This nanobody has to satisfy two kinds of surface at once. Its target, a DUF1987 domain-containing protein from a Bacteroidota bacterium, offers a nonpolar patch around Val28, Phe30 and Tyr65. Right beside it runs an acidic stretch: Glu96, Glu97, Asp99, Glu100, Glu102 and Asp103. A good binder needs greasy side chains for the first, positive charge for the second, and a way to fit both together.

Every structure and every outcome described here is computed; nothing has been measured in a laboratory.

Target sequence: MAFHLSPTLHTPEMRLSTADNRLVLRGVCFPENSLELFRPLRTYLEENLSALLLKPLEVYVELSYINSSSQRELYRLLYDFLQKGGQVKLIIYEGEEDDELEDLRHVVHGLEHLSGITVEYRPGHYGEPASSPSA

Starting nanobody: QVQLQESGGGLVQAGGSLRLSCVASGRLTNKNVMVWFRQAPGKERKFVAAIIRGALFYAESVKGRFTISRDNAKNTVHLQMNSLKPEDTAVYYCHSDRFGKGGGYWGKGTQVTVSS

The predicted pose of the binder on its target:
């Protein structure tokens, strides 16, 4: 069972798999209306909450830019999931530019102290083999 | 507080050109990011062009005809619009990011009307 929103030039690919307990956001994110962009993803997550609560949700973020209104929507999505008893493993891909992570630091800063979330930064790109996190 | 003001709109015949400007008053939180959107009558607001940390983005419908540029000394971003078509008729808005608050900064818009 899966959710998939295709990317555009200014909006990301979004994929949520209940079978894998995995959310993937890739590309750039500066939509005309961030609330409307995130609404289908939020609706799908809420409709499948029971399944997604069974194990940690792995959230992979590879965004070269995310505007402030979309940062707020991503924050709200993850915050609400955590408050409903969810667990999150947030994996952020660092990108090639020094300032690409600055946008996401606002999201991370608001979440990193909450129970149920861990944050990991990775080099490289989503879909490539990663170093073992258990080292 | 940041205020954005668009200018340079007007009425032009198809095939003509216009140059829009967006001037920021005050200090932008993210001065390296400026985006143009447009809204045609009765339609949703749509992405047009952006300059993000030196990278340039264009909607497919304007690529090759519109050029975004920045004058860093004046906190001004320009949108040069060439080979204008009636479907380019819209109110054009500039937008700048605002870290940590959501929504960003929006100008009030400037009308562009392209007659056949």
């Amino acid at each position: 069972m899966a959710f998939h929103l295709s990317p555009t030039l200014h909006t990301p690919e979004m994929r949520l798999s209940t079978a894998d307990n995995r959310l993937v956001l890739r590309g750039v994110c500066f939509p005309e209306n961030s609330l409307e962009l995130f609404r289908p993803l939020r609706t799908y997550l809420e409709e499948n909450l029971s399944a997604l609560l069974l194990k940690p949700l792995e959230v992979y973020v590879e965004l070269s830019y995310i505007n402030s209104s979309s940062q707020r929507e991503l924050y709200r999505l993850l915050y609400d999931f955590l408050q409903k008893g969810g667990q999150v493993k947030l994996i952020i891909y660092e990108g090639e530019e020094d300032d690409e992570l600055e946008d996401l630091r606002h999201v991370v800063h608001g979440l990193e102290h909450l129970s149920g979330i861990t944050v990991e930064y990775r080099p490289g790109h989503y879909g490539e083999p990663a170093s073992s996190p258990s080292a | 507080q940041v205020q954005l003001q668009e200018s340079g709109g007007g009425l032009v015949q198809a095939g003509g050109s216009l140059r829009l400007s967006c001037v920021a008053s005050g200090r932008l939180t993210n001065k390296n990011v400026m985006v143009w959107f447009r809204q045609a009558p009765g339609k949703e607001r749509k992405f047009v062009a952006a300059i993000i940390r030196g990278a340039l983005f264009y909607a497919e419908s304007v690529k090759g005809r519109f050029t975004i540029s920045r004058d860093n000394a004046k906190n001004t971003v320009h949108l040069q619009m060439n080979s204008l078509k009636p479907e380019d008729t819209a109110v054009y808005y500039c937008h700048s990011d605002r870290f940590g608050k959501g929504g960003g900064y929006w100008g009030k818009g400037t009308q562009v009307t392209v007659s056949s």

Residues are numbered sequentially along each chain, not by an antibody scheme. In the starting model, the binder's Ile52 sits against target Phe30 and Tyr65, with Val33, Val35, Phe47, Ala50 and Phe57 filling in around the same patch. The binder's Arg53 forms salt bridges with target Asp99 and Asp103. In the third loop, Asp97 hydrogen-bonds to target Tyr65 and Ser68, while Phe99 rests on target Asp103 and His106.

## Gly102 and Gly104

Would the Gly102→Lys + Gly104→Ala variant hurt the binder's grip on the target? Yes, it is predicted to weaken binding, so the starting design remains the current lead. Both glycines lie in the third loop and make only slight contact with the target, Gly102 near Ser68 and Ser69, Gly104 near Ser68. With the mutations in place, the model no longer settles on a confident arrangement. Contacts this thin don't explain the loss, or say which mutation matters more.

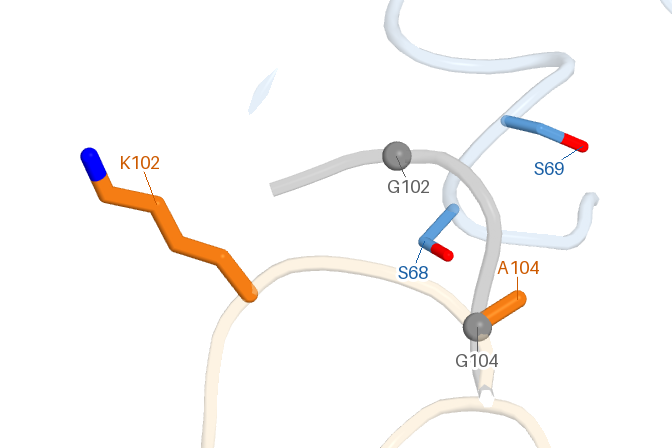
Gly102→Lys and Gly104→Ala laid onto the earlier design's pose, with the old side chains in gray, the new ones in orange and target Ser68 and Ser69 in blue. Each close-up shows one of several predicted models, with close polar atoms joined by dashes; the text goes by what most predictions agree on, which may be fewer bonds.

## Ile52, Phe99 and Gly103

Characterise the effect of Ile52→Glu + Phe99→Asp + Gly103→Asn on binding to the target. Unfavourable: binding is predicted to suffer badly, and the lead is unchanged. Ile52 had been packed against target Phe30 and Tyr65, and Phe99 against target Asp103 and His106; Gly103 merely brushed Ser68 and Ser69. No confident pose survives for the variant. A likely reason is charge: one new acid faces a nonpolar patch and the other lands near an aspartate. The trio can't be separated here.

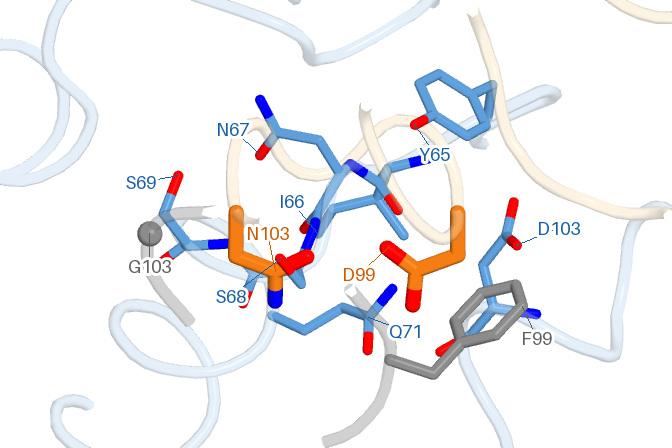
Phe99→Asp and Gly103→Asn laid onto the earlier design's pose, near target Tyr65, Asn67, Ser68, Ser69 and Asp103.

## Asp97

Is Asp97→Glu a neutral change as far as binding goes? No, it's predicted to be beneficial, and this candidate becomes the current lead. Glu97 keeps the hydrogen bonds to target Tyr65 and Ser68, including one to the Ser68 backbone, and still packs on Asn67 and Ser68. What disappears is a clash of like charges: Asp97 had sat close to target Asp103. Relief from that repulsion probably helps. There are costs elsewhere, as Arg98 loses its backbone hydrogen bond to Ser68 and Phe99 its packing on His106, while Arg53 gains contact with target Glu100.

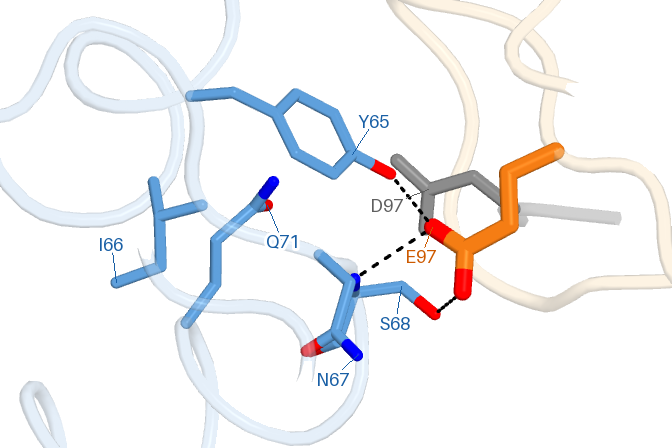
Asp97→Glu beside target Tyr65, Asn67, Ser68 and Gln71.

## Ile52 to leucine

What does Ile52→Leu do to the binder's affinity for the target? It lowers it, by a large predicted margin, and the Asp97→Glu design stays in the lead. Ile52 packs on target Phe30 and Tyr65, and the leucine version gives no confident pose. Since leucine is just as greasy and has the same number of atoms, polarity can't be the cause. The different branching of the side chain is the likelier culprit, which would mean this pocket is sensitive to shape.

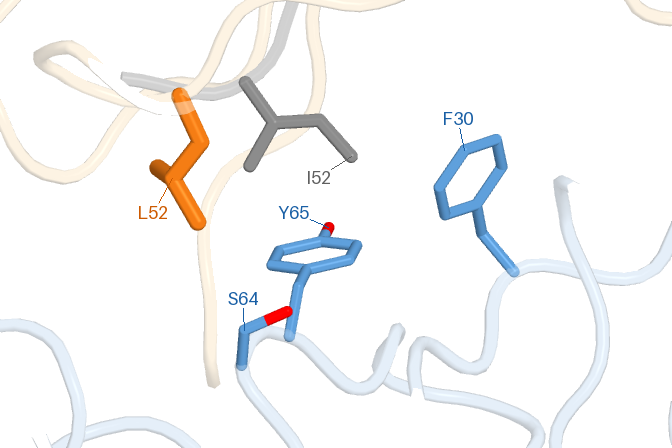
Ile52→Leu against target Phe30, Ser64 and Tyr65.

## Ile52 to glutamate

I would be grateful to learn whether the Ile52→Glu variant is expected to keep, gain or lose binding to the target. It is likely to lose binding, and heavily, so the lead holds. This time the mutation stands alone, and the model again finds no confident placement. Glutamate swaps a nonpolar side chain for a charged one right where target Phe30 and Tyr65 offer a greasy, aromatic surface. Neither is likely to repay the cost of burying that charge.

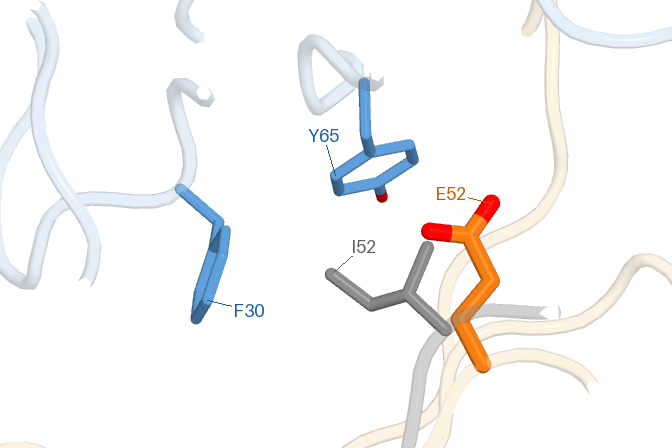
Ile52→Glu laid onto the earlier design's pose, facing target Phe30 and Tyr65.

## Arg53 and Tyr58

Would the Arg53→Leu + Tyr58→Glu variant hurt the binder's grip on the target? Yes, the prediction is a severe weakening, and the lead is unchanged. Arg53 does a lot in this design: it hydrogen-bonds to the backbone of target Ser64, packs on Asp99 and Glu100, and forms a salt bridge with Asp99. Leucine can do none of the polar work. Tyr58 only grazes target Leu9, but glutamate there adds negative charge facing an already acidic protein. Both changes plausibly hurt, though the pairing hides their separate shares.

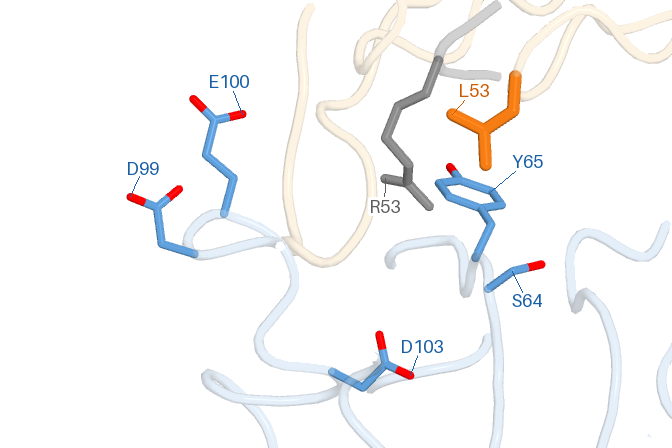
Arg53→Leu near target Ser64, Tyr65, Asp99, Glu100 and Asp103.

## Lys31 and Ala55

Characterise the effect of Lys31→Arg + Ala55→Arg on binding to the target. Favourable: binding is predicted to improve, and this pair joins Asp97→Glu in the current lead. Ala55 had no steady contact with the target; Arg55 hydrogen-bonds to target Ser64. Lys31 had lightly touched Asp99, and Arg31 has no steady partner in this model. Around them, Arg53 shifts from target Glu100 onto Tyr65, and Glu97 gives up its hydrogen bond to Tyr65. An extra positive charge beside an acidic surface may well help, but the two mutations were not tested apart.

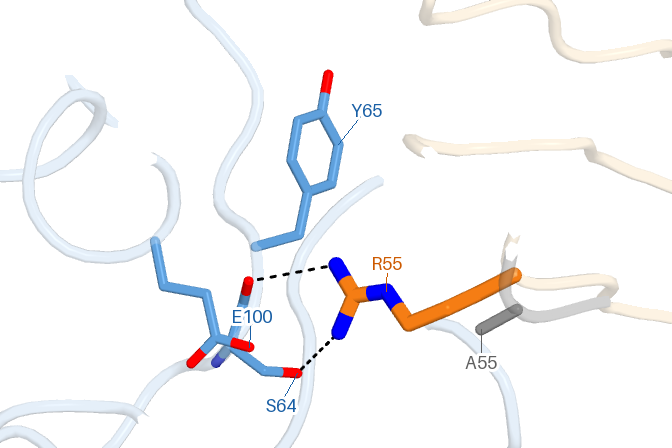
Ala55→Arg with target Ser64, Tyr65 and Glu100.

## Gly54, Phe57 and Lys101

Is Gly54→Arg + Phe57→Tyr + Lys101→Ser a neutral change as far as binding goes? No, it's predicted to be beneficial, and all three mutations are carried forward in the new lead. Tyr57 keeps its packing on target Phe30 but drops Val28. Arg54 finds no steady contact, and Ser101 only skims His106. The clearer gains are elsewhere: Arg31 now forms a salt bridge with target Glu102, Arg53 packs on Glu100 again, though no longer on Tyr65, and Glu97 recovers its hydrogen bond to Tyr65. The improvement may come from this resettling, but the contacts don't show which mutation drives it.

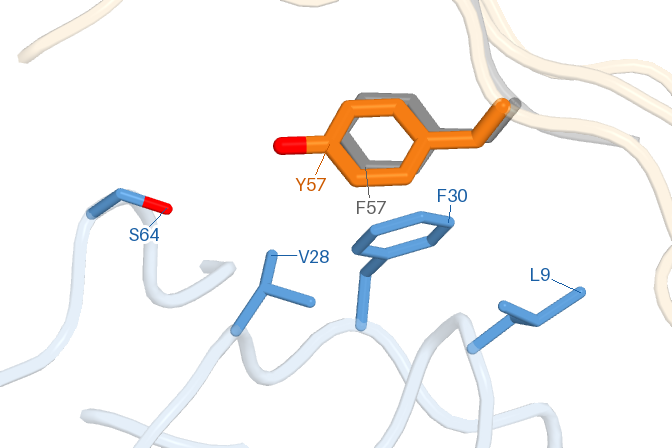
Phe57→Tyr near target Leu9, Val28, Phe30 and Ser64.

## Ile52, Phe99 and Gly103, with new side chains

What does Ile52→Leu + Phe99→Pro + Gly103→Glu do to the binder's affinity for the target? It lowers it, with a large predicted drop, and the lead stands. In this lead, Ile52 still packs on target Phe30 and Tyr65, Phe99 leans on Tyr65, and Gly103 touches Ser68 lightly. The variant yields no confident pose. Ile52→Leu alone was enough to cause a similar collapse in an earlier lead, so it is a reasonable suspect, but this result can't clear or convict the other two.

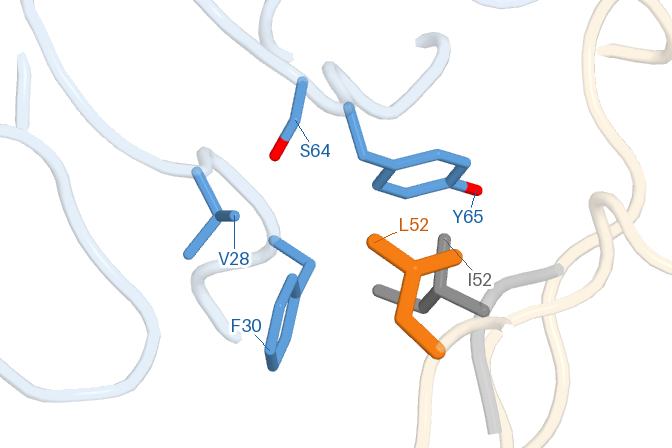
Ile52→Leu near target Val28, Phe30, Ser64 and Tyr65.

## Ile52, Gly102 and Gly103

I would be grateful to learn whether the Ile52→Leu + Gly102→Leu + Gly103→Glu variant is expected to keep, gain or lose binding to the target. It is likely to lose much of it, so nothing is carried forward. Gly102 uses its own backbone to hydrogen-bond with target Arg72, while Gly103 has just a faint contact with Ser68. No confident pose emerges after the changes. The leucine at position 52 is again the likeliest contributor, judging from its effect alone, and the roles of the loop mutations stay open.

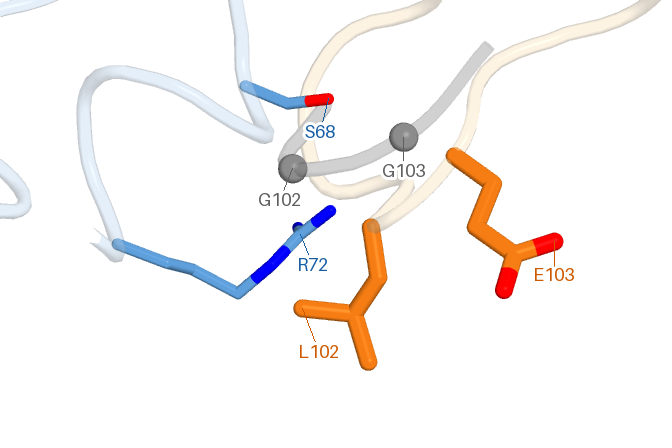
Gly102→Leu and Gly103→Glu laid onto the earlier design's pose, near target Ser68 and Arg72.

## Ile52 to leucine in the newer lead

Would the Ile52→Leu variant hurt the binder's grip on the target? Yes, it is predicted to weaken binding greatly even in this improved background, and the lead is kept. Here the model does show where the leucine goes: it still packs on target Tyr65 but loses Phe30. Arg53 also lets go of Glu100, and Phe99 moves from Tyr65 to Glu102. Gly103 gains a backbone hydrogen bond to Ser68, which evidently doesn't compensate. The result fits the idea that isoleucine's shape lets it serve both aromatic neighbours.

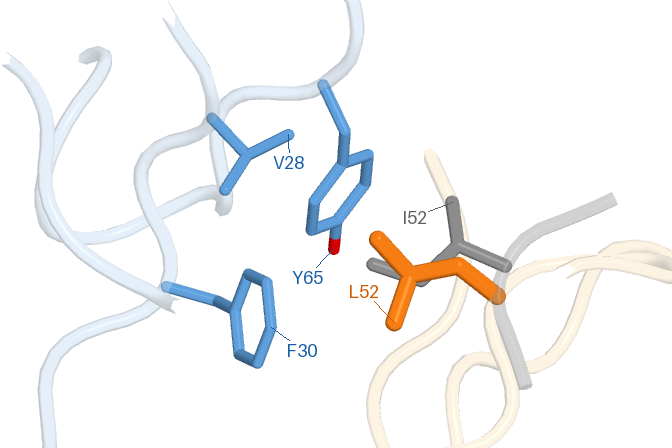
Ile52→Leu beside target Val28, Phe30 and Tyr65.

## Met34 and Phe99

Characterise the effect of Met34→Val + Phe99→Pro on binding to the target. Neutral: predicted binding is about the same, and the existing lead is retained. Met34 has no steady contact with the target, and neither does Val34. Phe99 had packed on target Tyr65; Pro99 makes only light contact with Tyr65, Glu102 and Asp103. Arg53 loses a hydrogen bond to the Asp99 backbone as well. That binding holds anyway suggests the aromatic ring at position 99 contributes little here.

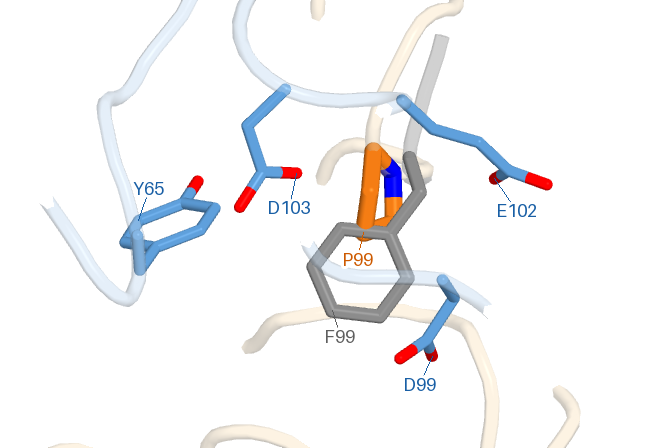
Phe99→Pro near target Tyr65, Asp99, Glu102 and Asp103.

## Gly102 to leucine

Is Gly102→Leu a neutral change as far as binding goes? Yes, it is predicted to be roughly neutral, and the lead does not change. The backbone hydrogen bond to target Arg72 survives, as it can with any side chain that leaves the loop in place. Leu102 adds packing on target His106, and Phe99 picks up contact with Asp99, but Glu97 loses its packing on Asn67. These gains and losses may simply offset one another.

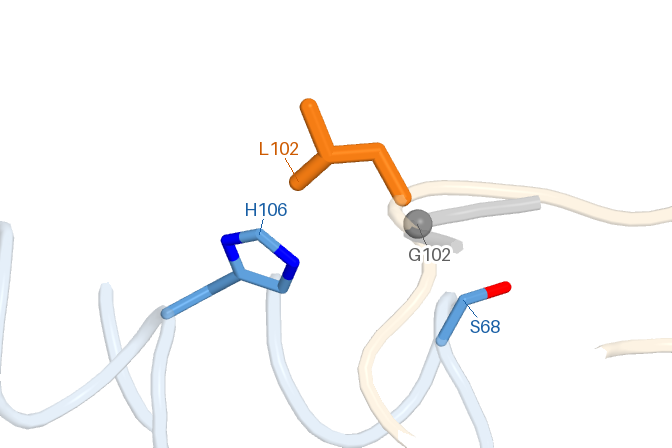
Gly102→Leu with target Ser68 and His106.

## Tyr57, Gly100 and Gly104

What does Tyr57→Ala + Gly100→Leu + Gly104→Leu do to the binder's affinity for the target? It lowers it sharply, according to the prediction, and the lead remains. Tyr57 packs on target Phe30, and alanine is too small to replace that aromatic contact. Gly100 makes a backbone hydrogen bond to target His106, while Gly104 barely meets Ser68. The model has no confident pose for the variant. Losing the ring at 57 probably matters, but the two leucines arrived with it, so the blame is shared.

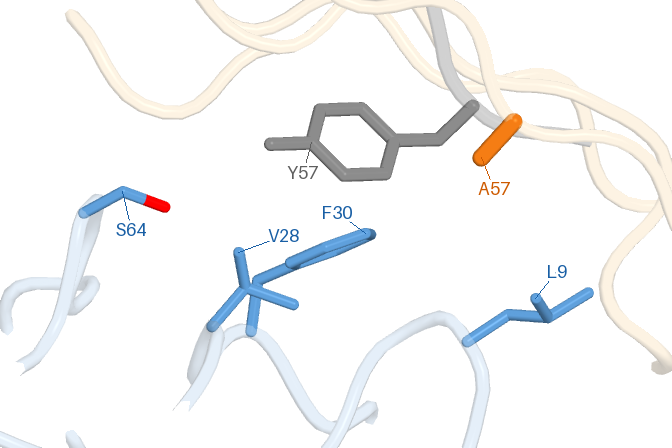
Tyr57→Ala near target Leu9, Val28, Phe30 and Ser64.

## Val33, Arg53 and Arg55

I would be grateful to learn whether the Val33→Ile + Arg53→Tyr + Arg55→Asn variant is expected to keep, gain or lose binding to the target. It is likely to lose binding, by a wide margin, and the lead is untouched. Arg53 forms salt bridges with target Asp99 and Asp103, and Arg55 now has one with Glu100 besides its hydrogen bond to Ser64. Tyrosine and asparagine carry no positive charge, so those bridges can't form. Val33, which packs on target Tyr65, changes more modestly. No confident pose remains, and the individual effects can't be split.

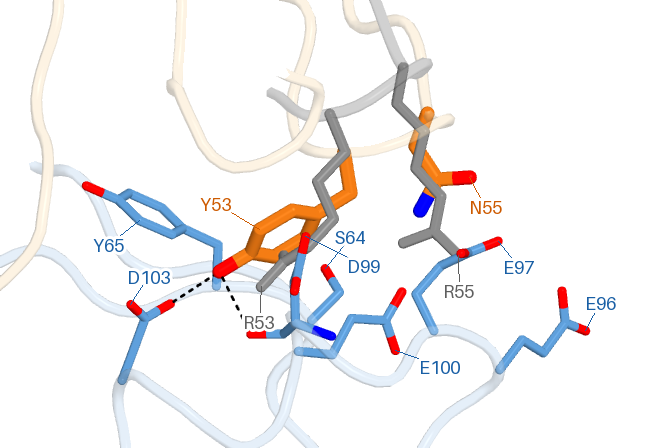
Arg53→Tyr and Arg55→Asn facing target Ser64, Asp99, Glu100 and Asp103.

## The design that comes out ahead

The best design is the lead set by Gly54→Arg + Phe57→Tyr + Lys101→Ser, which also carries Asp97→Glu, Lys31→Arg and Ala55→Arg. It is predicted to bind far better than the starting nanobody, with moderate confidence in the modelled interface.

Final sequence: QVQLQESGGGLVQAGGSLRLSCVASGRLTNRNVMVWFRQAPGKERKFVAAIIRRRLYYAESVKGRFTISRDNAKNTVHLQMNSLKPEDTAVYYCHSERFGSGGGYWGKGTQVTVSS

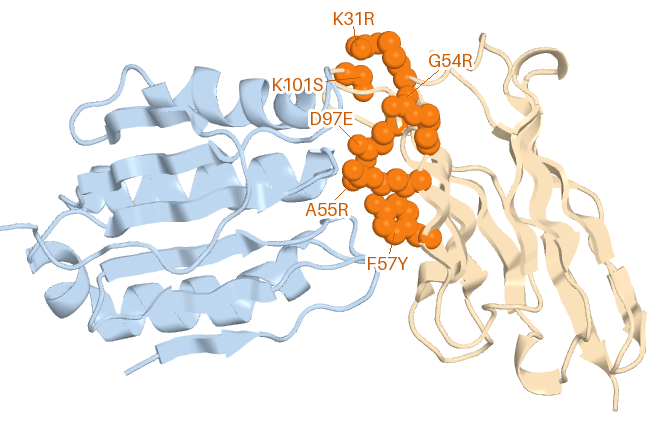
The whole final complex, with the target in pale blue, the binder in pale orange, and the side chains that differ from the start as orange spheres.

## What this target wants from a binder

The predictions favor isoleucine at binder position 52, against target Phe30 and Tyr65. This is the firmest lesson: leucine and glutamate each fail on their own there. Around it, the patch calls for nonpolar or aromatic side chains, with Phe47 and Ala50 on Phe30 and Val33 on Tyr65. At position 57, an aromatic ring looks preferable to alanine, though that comparison involves other mutations.

The acidic stretch calls for arginine. Arg53, Arg55 and Arg31 pair with target Asp99, Asp103, Glu100 and Glu102, and both variants that remove Arg53 do badly, albeit always with company. At position 97, glutamate is favored over aspartate: it keeps the hydrogen bonds to Tyr65 and Ser68 without the noted crowding against Asp103.

Position 99 is more forgiving, since proline is tolerated, though aspartate appeared in a failing trio. Position 102 accepts leucine, while lysine there did worse alongside a change at 104. Position 103 remains unresolved, because it was only ever changed together with Ile52. Above all, avoid reshaping or charging position 52, and be wary of trading away arginines that face the target's acids.